The target is N-acetylneuraminate lyase from Clupeocephala, a large group of bony fishes; the stretch shown may be one domain of it.

Target sequence: MCPESEMITGLIAATFTPLTPQGELNLAVIGQYVDYLLEKQRVRSVFVNGTTGEGCSLTLQERKQLAEEWCRQGKGKLDQVIIHVGCLSLQDSQELARHAASVGADAIAVISPSFFKPKNAEALQMF

The binder is a nanobody, numbered sequentially along the chain shown. Starting sequence: EVQLVESGGGVVQPGGSLRLSCVASRISVQFLIIAWYRQTPGNQRDWLATIDFDGDTDYADSVKGRFTVSRDNAKNTVYLQMNSLRPEDTALYYCRDELRGYWGQGTLVTVSS

Every structure and every outcome below is computed by a structure prediction model, not measured, and real binding may turn out differently.

## Variant 1: phenylalanine 53 to proline

Problem: Phe53 sits in CDR2 of the binder. Proline takes away its aromatic ring and puts a stiff, compact residue in its place. Does phenylalanine 53 to proline improve binding, or is it a liability?

Solution: It's a predicted liability, and the starting design remains the running best. Neither sequence gets a placement on the target that the model trusts, so there are no dependable contacts to compare. Proline restricts the backbone, which may not suit this loop, but that is only an inference.

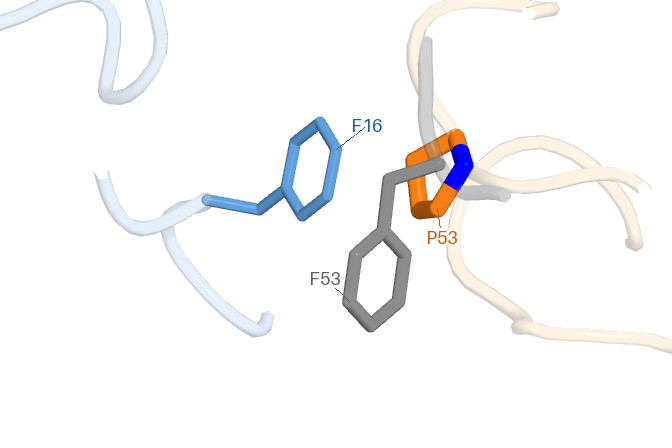
Phenylalanine 53 to proline near the target's Phe16, with the old side chain gray, the new one orange and the target's residues blue. These views use one predicted model apiece and draw its polar contacts as dashes; a bond that most other predictions lack is treated as absent in the text.

## Variant 2: phenylalanine 31 to lysine

Problem: Phe31 is in CDR1. The change swaps a greasy aromatic ring for a long, flexible chain with a positive charge. Does the phenylalanine 31 to lysine variant lose affinity for the target?

Solution: Yes, affinity is predicted to be lost, and the starting design stays in front. The binder's position is again uncertain both before and after, so contacts cannot explain the result. Perhaps a positive charge is unwelcome here; the model gives no firmer reason.

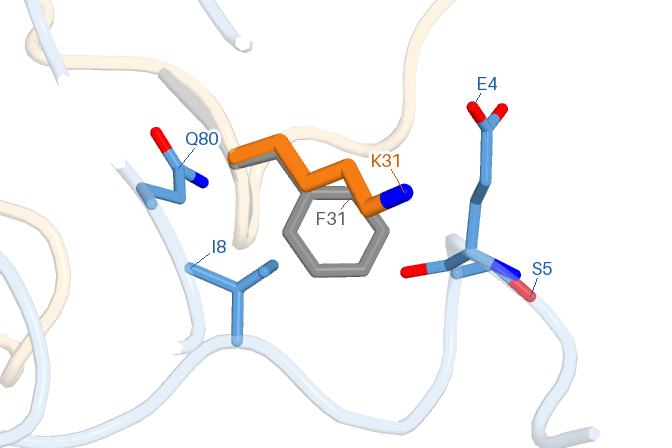
Phenylalanine 31 to lysine, shown with the target's Glu4, Ser5, Ile8 and Gln80.

## Variant 3: arginine 96 to tyrosine

Problem: Arg96 belongs to CDR3. Tyrosine is also large and can also hydrogen bond, but it is aromatic and carries no charge. Up, down, or flat: predicted binding after arginine 96 to tyrosine?

Solution: Down, so the change is not kept. No reliable pose exists for either version, and what Arg96 does at the interface cannot yet be read. The lost positive charge is one plausible reason.

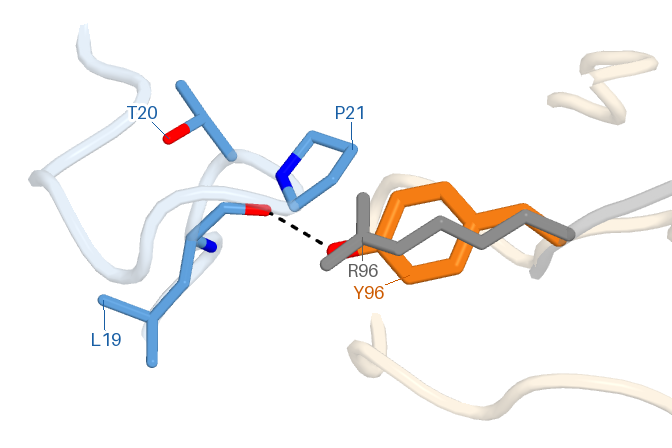
Arginine 96 to tyrosine beside the target's Leu19, Thr20 and Pro21.

## Variant 4: arginine 96 to glycine

Problem: Take the same CDR3 position, but now remove the side chain altogether. Glycine offers no charge, no reach and a looser backbone. Tag the arginine 96 to glycine variant with one of: better, worse, tie.

Solution: Worse, by prediction, and the starting design is still the running best. The model remains unsure where the binder sits, with or without the change. The result fits the idea that arginine's side chain is useful here, since tyrosine also falls short.

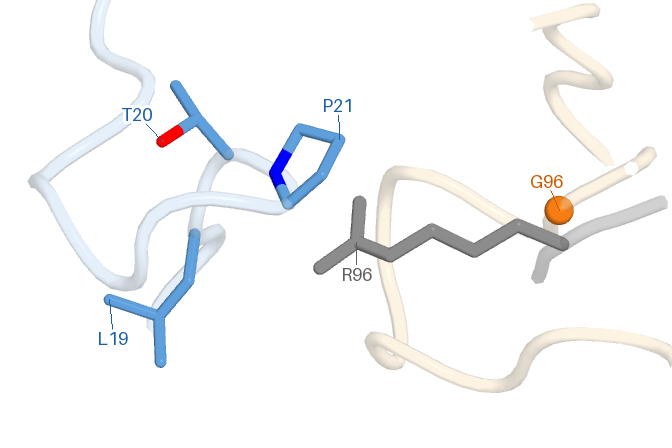
Arginine 96 to glycine beside the target's Leu19, Thr20 and Pro21.

## Variant 5: arginine 100 to leucine

Problem: Arg100 is further along CDR3. Leucine is shorter, uncharged and purely greasy. Does arginine 100 to leucine improve binding, or is it a liability?

Solution: A liability, the model predicts, and the arginine stays. Once more there is no trustworthy placement on either side of the comparison, so no contact can be said to be won or lost. Losing the charge or the length may matter; this variant cannot separate the two.

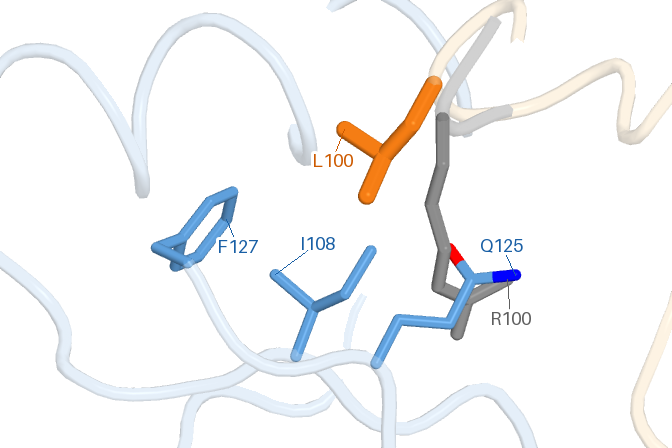
Arginine 100 to leucine, shown with the target's Ile108, Gln125 and Phe127.

## Variant 6: aspartate 54 to glutamate

Problem: Asp54 sits in CDR2, next to Phe53. Glutamate keeps the negative charge and adds one carbon of length. Does the aspartate 54 to glutamate variant lose affinity for the target?

Solution: Yes, a loss is predicted, and the starting design is retained. The poses are too uncertain to supply a contact-based explanation. Because the charge is unchanged, the extra length is the likelier culprit.

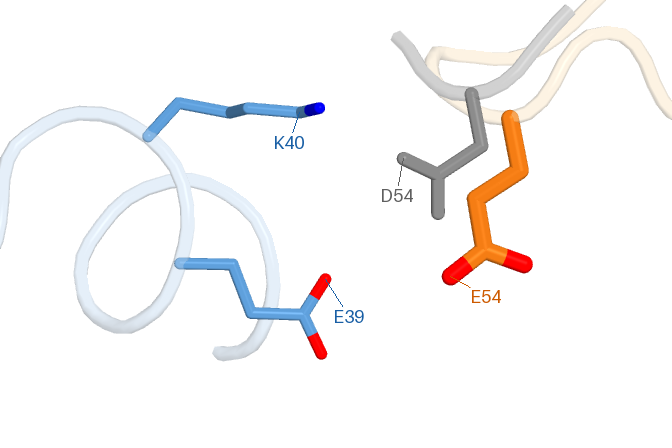
Aspartate 54 to glutamate beside the target's Glu39 and Lys40.

## Variant 7: isoleucine 33 to leucine

Problem: Ile33 is in CDR1. Leucine has the same number of atoms and is just as greasy; only the branching of the chain differs. Up, down, or flat: predicted binding after isoleucine 33 to leucine?

Solution: Up, and this variant becomes the running best. The starting design had no dependable pose, whereas Leu33 now rests against the target's Val29. A greasy side chain meeting another is a favorable match, and leucine's shape may simply fit better. With a pose to read, contacts can be compared from here on.

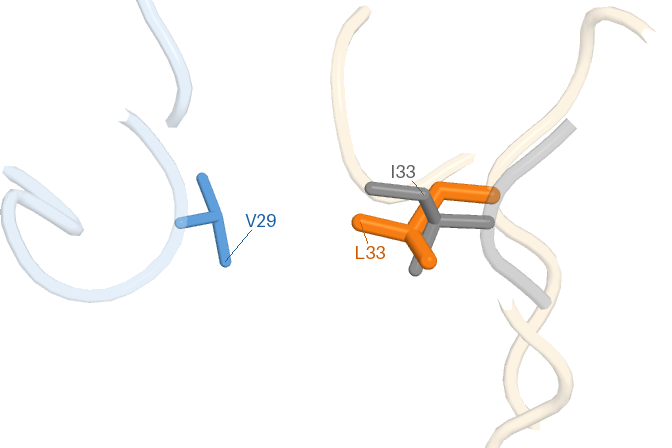
Isoleucine 33 to leucine beside the target's Val29.

## Variant 8: leucine 99 to phenylalanine

Problem: Leu99 is in CDR3. Phenylalanine stays greasy but is bulkier and brings a flat ring. Tag the leucine 99 to phenylalanine variant with one of: better, worse, tie.

Solution: Worse, and by a wide predicted margin; the Leu33 variant is still the running best. There, Leu99 lies against the target's Pro18 and Tyr33. With phenylalanine the model loses its confident placement, and those contacts go with it. The added bulk may be hard to accommodate.

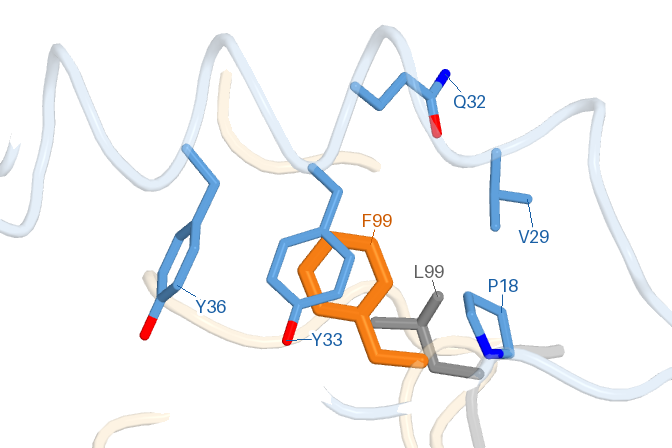
Leucine 99 to phenylalanine among the target's Pro18, Val29, Gln32, Tyr33 and Tyr36.

## Variant 9: phenylalanine 53 to tryptophan

Problem: Back to CDR2, and this time the aromatic character is kept. Tryptophan is simply a larger ring system. Does phenylalanine 53 to tryptophan improve binding, or is it a liability?

Solution: It's a severe liability by prediction, so Phe53 stays. In the running best, its ring touches the target's Tyr36, while its backbone hydrogen bonds to Lys40. Neither contact can be relied on once tryptophan is in place. Aromaticity alone is evidently not enough, and size may be the problem.

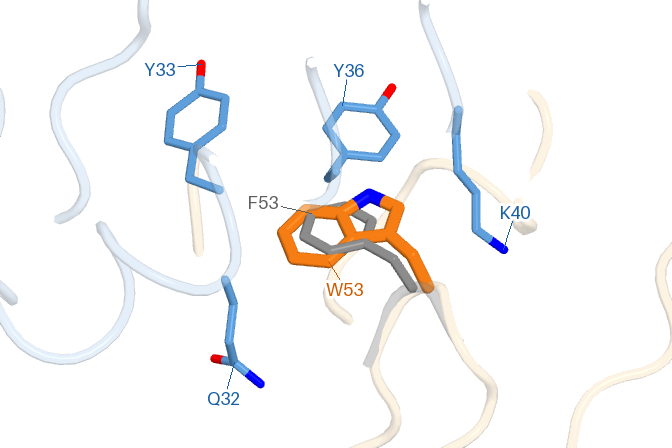
Phenylalanine 53 to tryptophan near the target's Gln32, Tyr33, Tyr36 and Lys40.

## Variant 10: arginine 100 to tryptophan

Problem: In CDR3, a long charged chain gives way to a broad aromatic one. Does the arginine 100 to tryptophan variant lose affinity for the target?

Solution: Yes, a large loss is predicted, and the running best is unchanged. Arg100 lies along the target's Phe16 there. Tryptophan might look like a natural partner for another aromatic residue, yet the confident pose disappears. A broad, rigid side chain may fit less easily than a slim, flexible one.

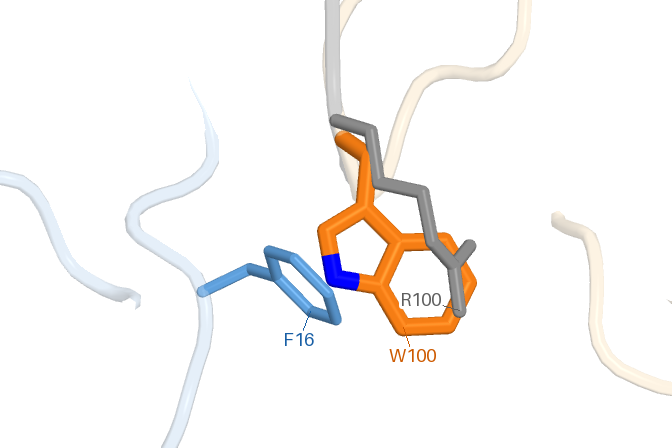
Arginine 100 to tryptophan beside the target's Phe16.

## Variant 11: phenylalanine 53 to leucine

Problem: What if position 53 stays greasy but gives up its ring? Up, down, or flat: predicted binding after phenylalanine 53 to leucine?

Solution: Down, and the change is dropped. Phe53's contact with the target's Tyr36 and its backbone hydrogen bond to Lys40 are no longer reliably placed. Leucine is greasy but not aromatic, so it may be a poorer partner for a tyrosine.

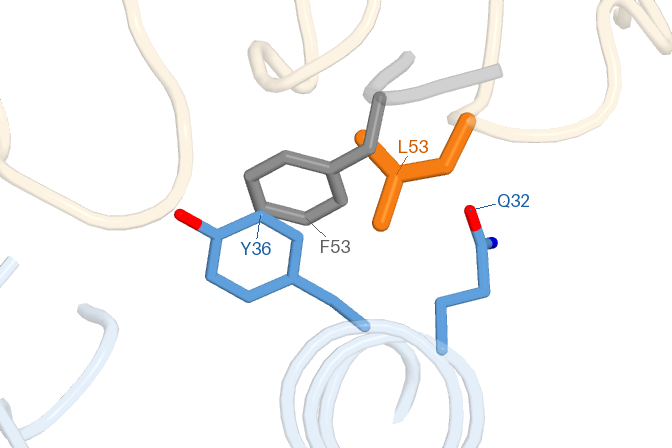
Phenylalanine 53 to leucine near the target's Gln32 and Tyr36.

## Variant 12: phenylalanine 53 to aspartate

Problem: Now position 53 receives a small, negatively charged side chain, with a positively charged lysine, Lys40, nearby on the target. Tag the phenylalanine 53 to aspartate variant with one of: better, worse, tie.

Solution: Worse, and heavily so in the prediction; the running best keeps its phenylalanine. The contacts with Tyr36 and Lys40 are replaced by no dependable pose at all. Whatever attraction Lys40 might offer does not rescue the variant, probably because aspartate cannot stand in for a greasy ring.

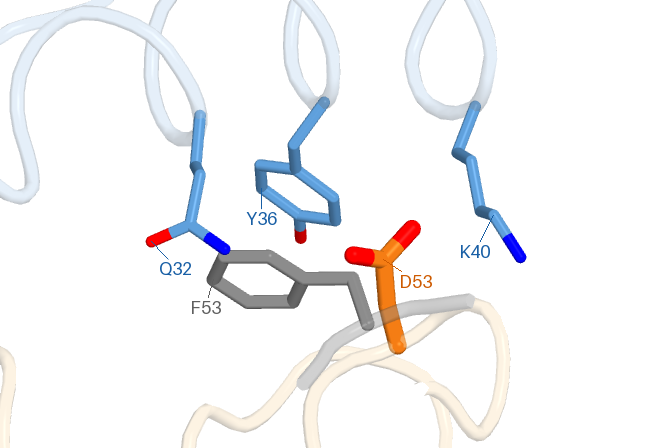
Phenylalanine 53 to aspartate near the target's Gln32, Tyr36 and Lys40.

## Variant 13: phenylalanine 53 to tyrosine

Problem: This is the gentlest swap at position 53: the same ring with one hydroxyl added. Does phenylalanine 53 to tyrosine improve binding, or is it a liability?

Solution: A large liability, according to the model, and Phe53 is kept. Even this small addition costs the confident placement, along with the contacts to Tyr36 and Lys40. The extra polar group may be poorly tolerated, though so large a drop is more than the contacts themselves explain.

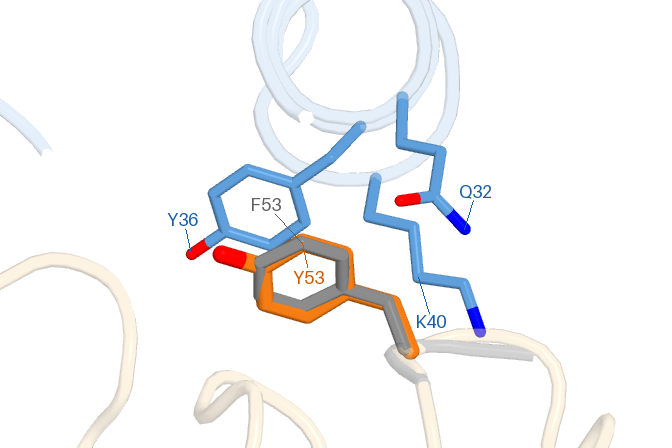
Phenylalanine 53 to tyrosine near the target's Gln32, Tyr36 and Lys40.

## Variant 14: arginine 96 to serine

Problem: Serine can hydrogen bond, as arginine can, but it is short and uncharged. Does the arginine 96 to serine variant lose affinity for the target?

Solution: Yes, and the predicted loss is large, so the running best stands. Its Arg96 side chain hydrogen bonds to the backbone of the target's Leu19 and rests against Pro21. With serine, neither contact survives in a pose the model trusts. Serine is probably too short to do both jobs.

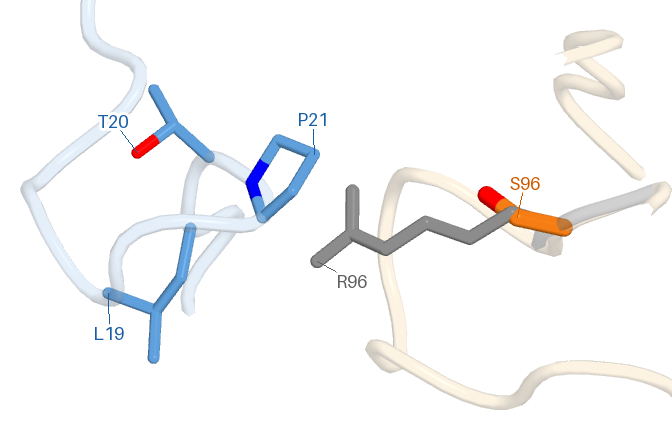
Arginine 96 to serine beside the target's Leu19, Thr20 and Pro21.

## Variant 15: arginine 100 to glycine

Problem: Here the CDR3 side chain at position 100 is removed entirely. Up, down, or flat: predicted binding after arginine 100 to glycine?

Solution: Far down, and Arg100 remains. Its contact with the target's Phe16 has nothing to replace it, because glycine has no side chain to offer. The confident pose is lost too.

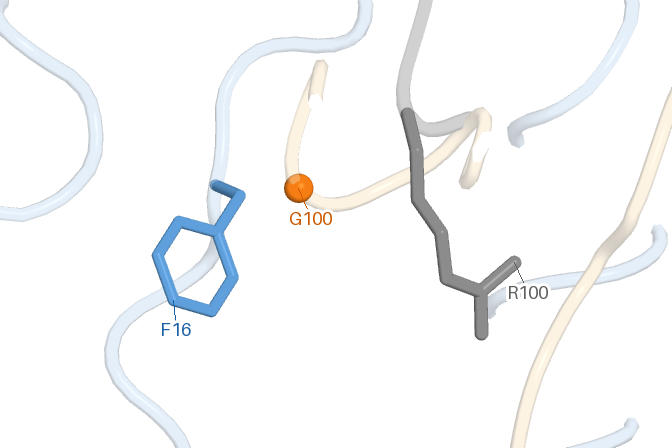
Arginine 100 to glycine beside the target's Phe16.

## Variant 16: leucine 99 to asparagine

Problem: Asparagine is close to leucine in size, but polar where leucine is greasy. Tag the leucine 99 to asparagine variant with one of: better, worse, tie.

Solution: Worse, by a large predicted margin, and Leu99 is retained. The leucine's contacts with the target's Pro18 and Tyr33 vanish along with the reliable pose. With size nearly matched, the loss of greasy character is the likely reason.

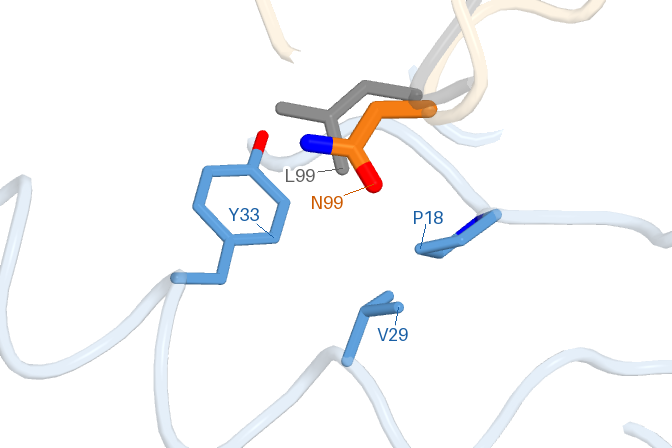
Leucine 99 to asparagine near the target's Pro18, Val29 and Tyr33.

## Variant 17: phenylalanine 31 to aspartate

Problem: In CDR1, a large greasy ring is exchanged for a small, negatively charged side chain. Does phenylalanine 31 to aspartate improve binding, or is it a liability?

Solution: It improves predicted binding by a large step, and this variant becomes the running best. Phe31 only lay against the target's Tyr36; Asp31 keeps that contact and adds a hydrogen bond to the same residue. A tyrosine offers both a ring and a polar hydroxyl, and aspartate probably makes better use of the polar part.

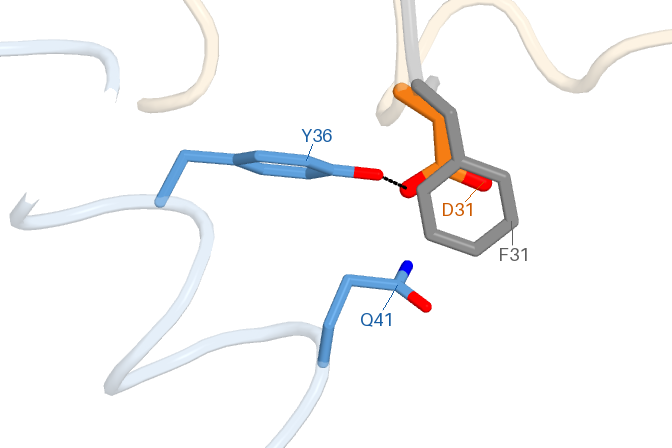
Phenylalanine 31 to aspartate beside the target's Tyr36 and Gln41.

## Variant 18: glycine 101 to asparagine

Problem: Gly101, in CDR3, has no side chain. Asparagine supplies a short polar one. Does the glycine 101 to asparagine variant lose affinity for the target?

Solution: No, it is predicted to gain affinity, and it is carried forward as the running best. Gly101 makes no lasting contact with the target. Asn101 hydrogen bonds through its side chain to the backbone of Thr17 and Leu19, and touches Pro18 and Leu19. Leu99 gives up its contact with Pro18, a cost the new polar contacts seem to outweigh.

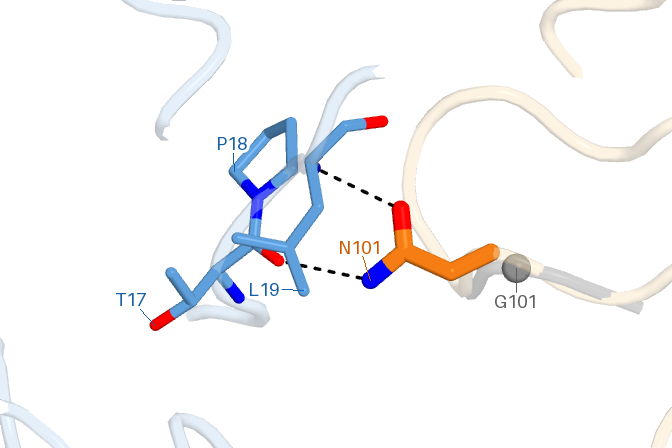
Glycine 101 to asparagine among the target's Thr17, Pro18 and Leu19.

## Variant 19: leucine 99 to phenylalanine

Problem: The bulkier ring returns to position 99, now with Asp31 and Asn101 in place. Up, down, or flat: predicted binding after leucine 99 to phenylalanine?

Solution: Down, so the change is not adopted. This time the pose holds: Phe99 keeps the contact with the target's Tyr33 and adds Tyr36, while the binder's Phe53 gains a contact with Lys40. More contacts, yet a worse prediction; the contacts do not explain it.

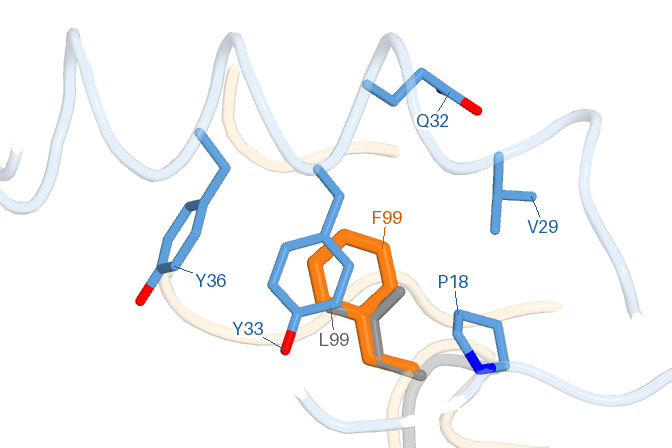
Leucine 99 to phenylalanine among the target's Pro18, Val29, Gln32, Tyr33 and Tyr36.

## The best design

The overall best is the variant from glycine 101 to asparagine, which also carries Asp31 and Leu33. It is predicted to bind far better than the starting design, with moderate confidence in its interface.

Final sequence: EVQLVESGGGVVQPGGSLRLSCVASRISVQDLLIAWYRQTPGNQRDWLATIDFDGDTDYADSVKGRFTVSRDNAKNTVYLQMNSLRPEDTALYYCRDELRNYWGQGTLVTVSS

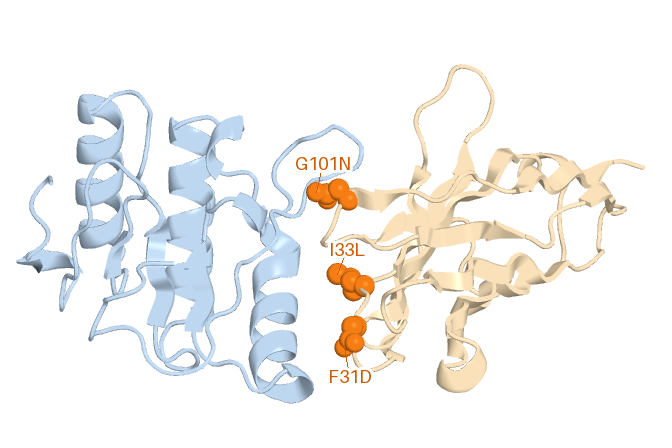
The whole final complex, with the target pale blue, the binder pale orange and the side chains that differ from the start as orange spheres.

## What this target wants from a binder

The predictions favor a binder that meets two neighboring surfaces: the loop from Phe16 to Gln22 and the helical stretch from Val29 to Gln41.

On the helical side, they favor a greasy leucine at 33 against Val29, and a small acid at 31, which hydrogen bonds to Tyr36 and Gln41 in the final model. Lysine at 31 fares worse, though it was tried only before there was a reliable pose. Position 53 wants phenylalanine itself: proline, tryptophan, leucine, aspartate and tyrosine all fall short. Asp54 forms a salt bridge with Lys40 despite sitting near the like-charged Glu39, and the longer glutamate is predicted to be worse. Leu99 meets Tyr33; polar asparagine and bulkier phenylalanine are both disfavored there.

On the loop side, position 96 wants arginine, to reach the backbone of Leu19 and rest against Pro21; tyrosine, glycine and serine all do worse. Arg100 covers Phe16 better than leucine, tryptophan or glycine. A short polar side chain at 101 suits the exposed backbone of Thr17 and Leu19. The framework residues Tyr37 and Trp103 also touch Pro21, but no change was tried at either.

What to avoid, then, is trimming the CDR3 arginines, adding bulk at 53 or 99, or assuming that more contacts must mean stronger predicted binding.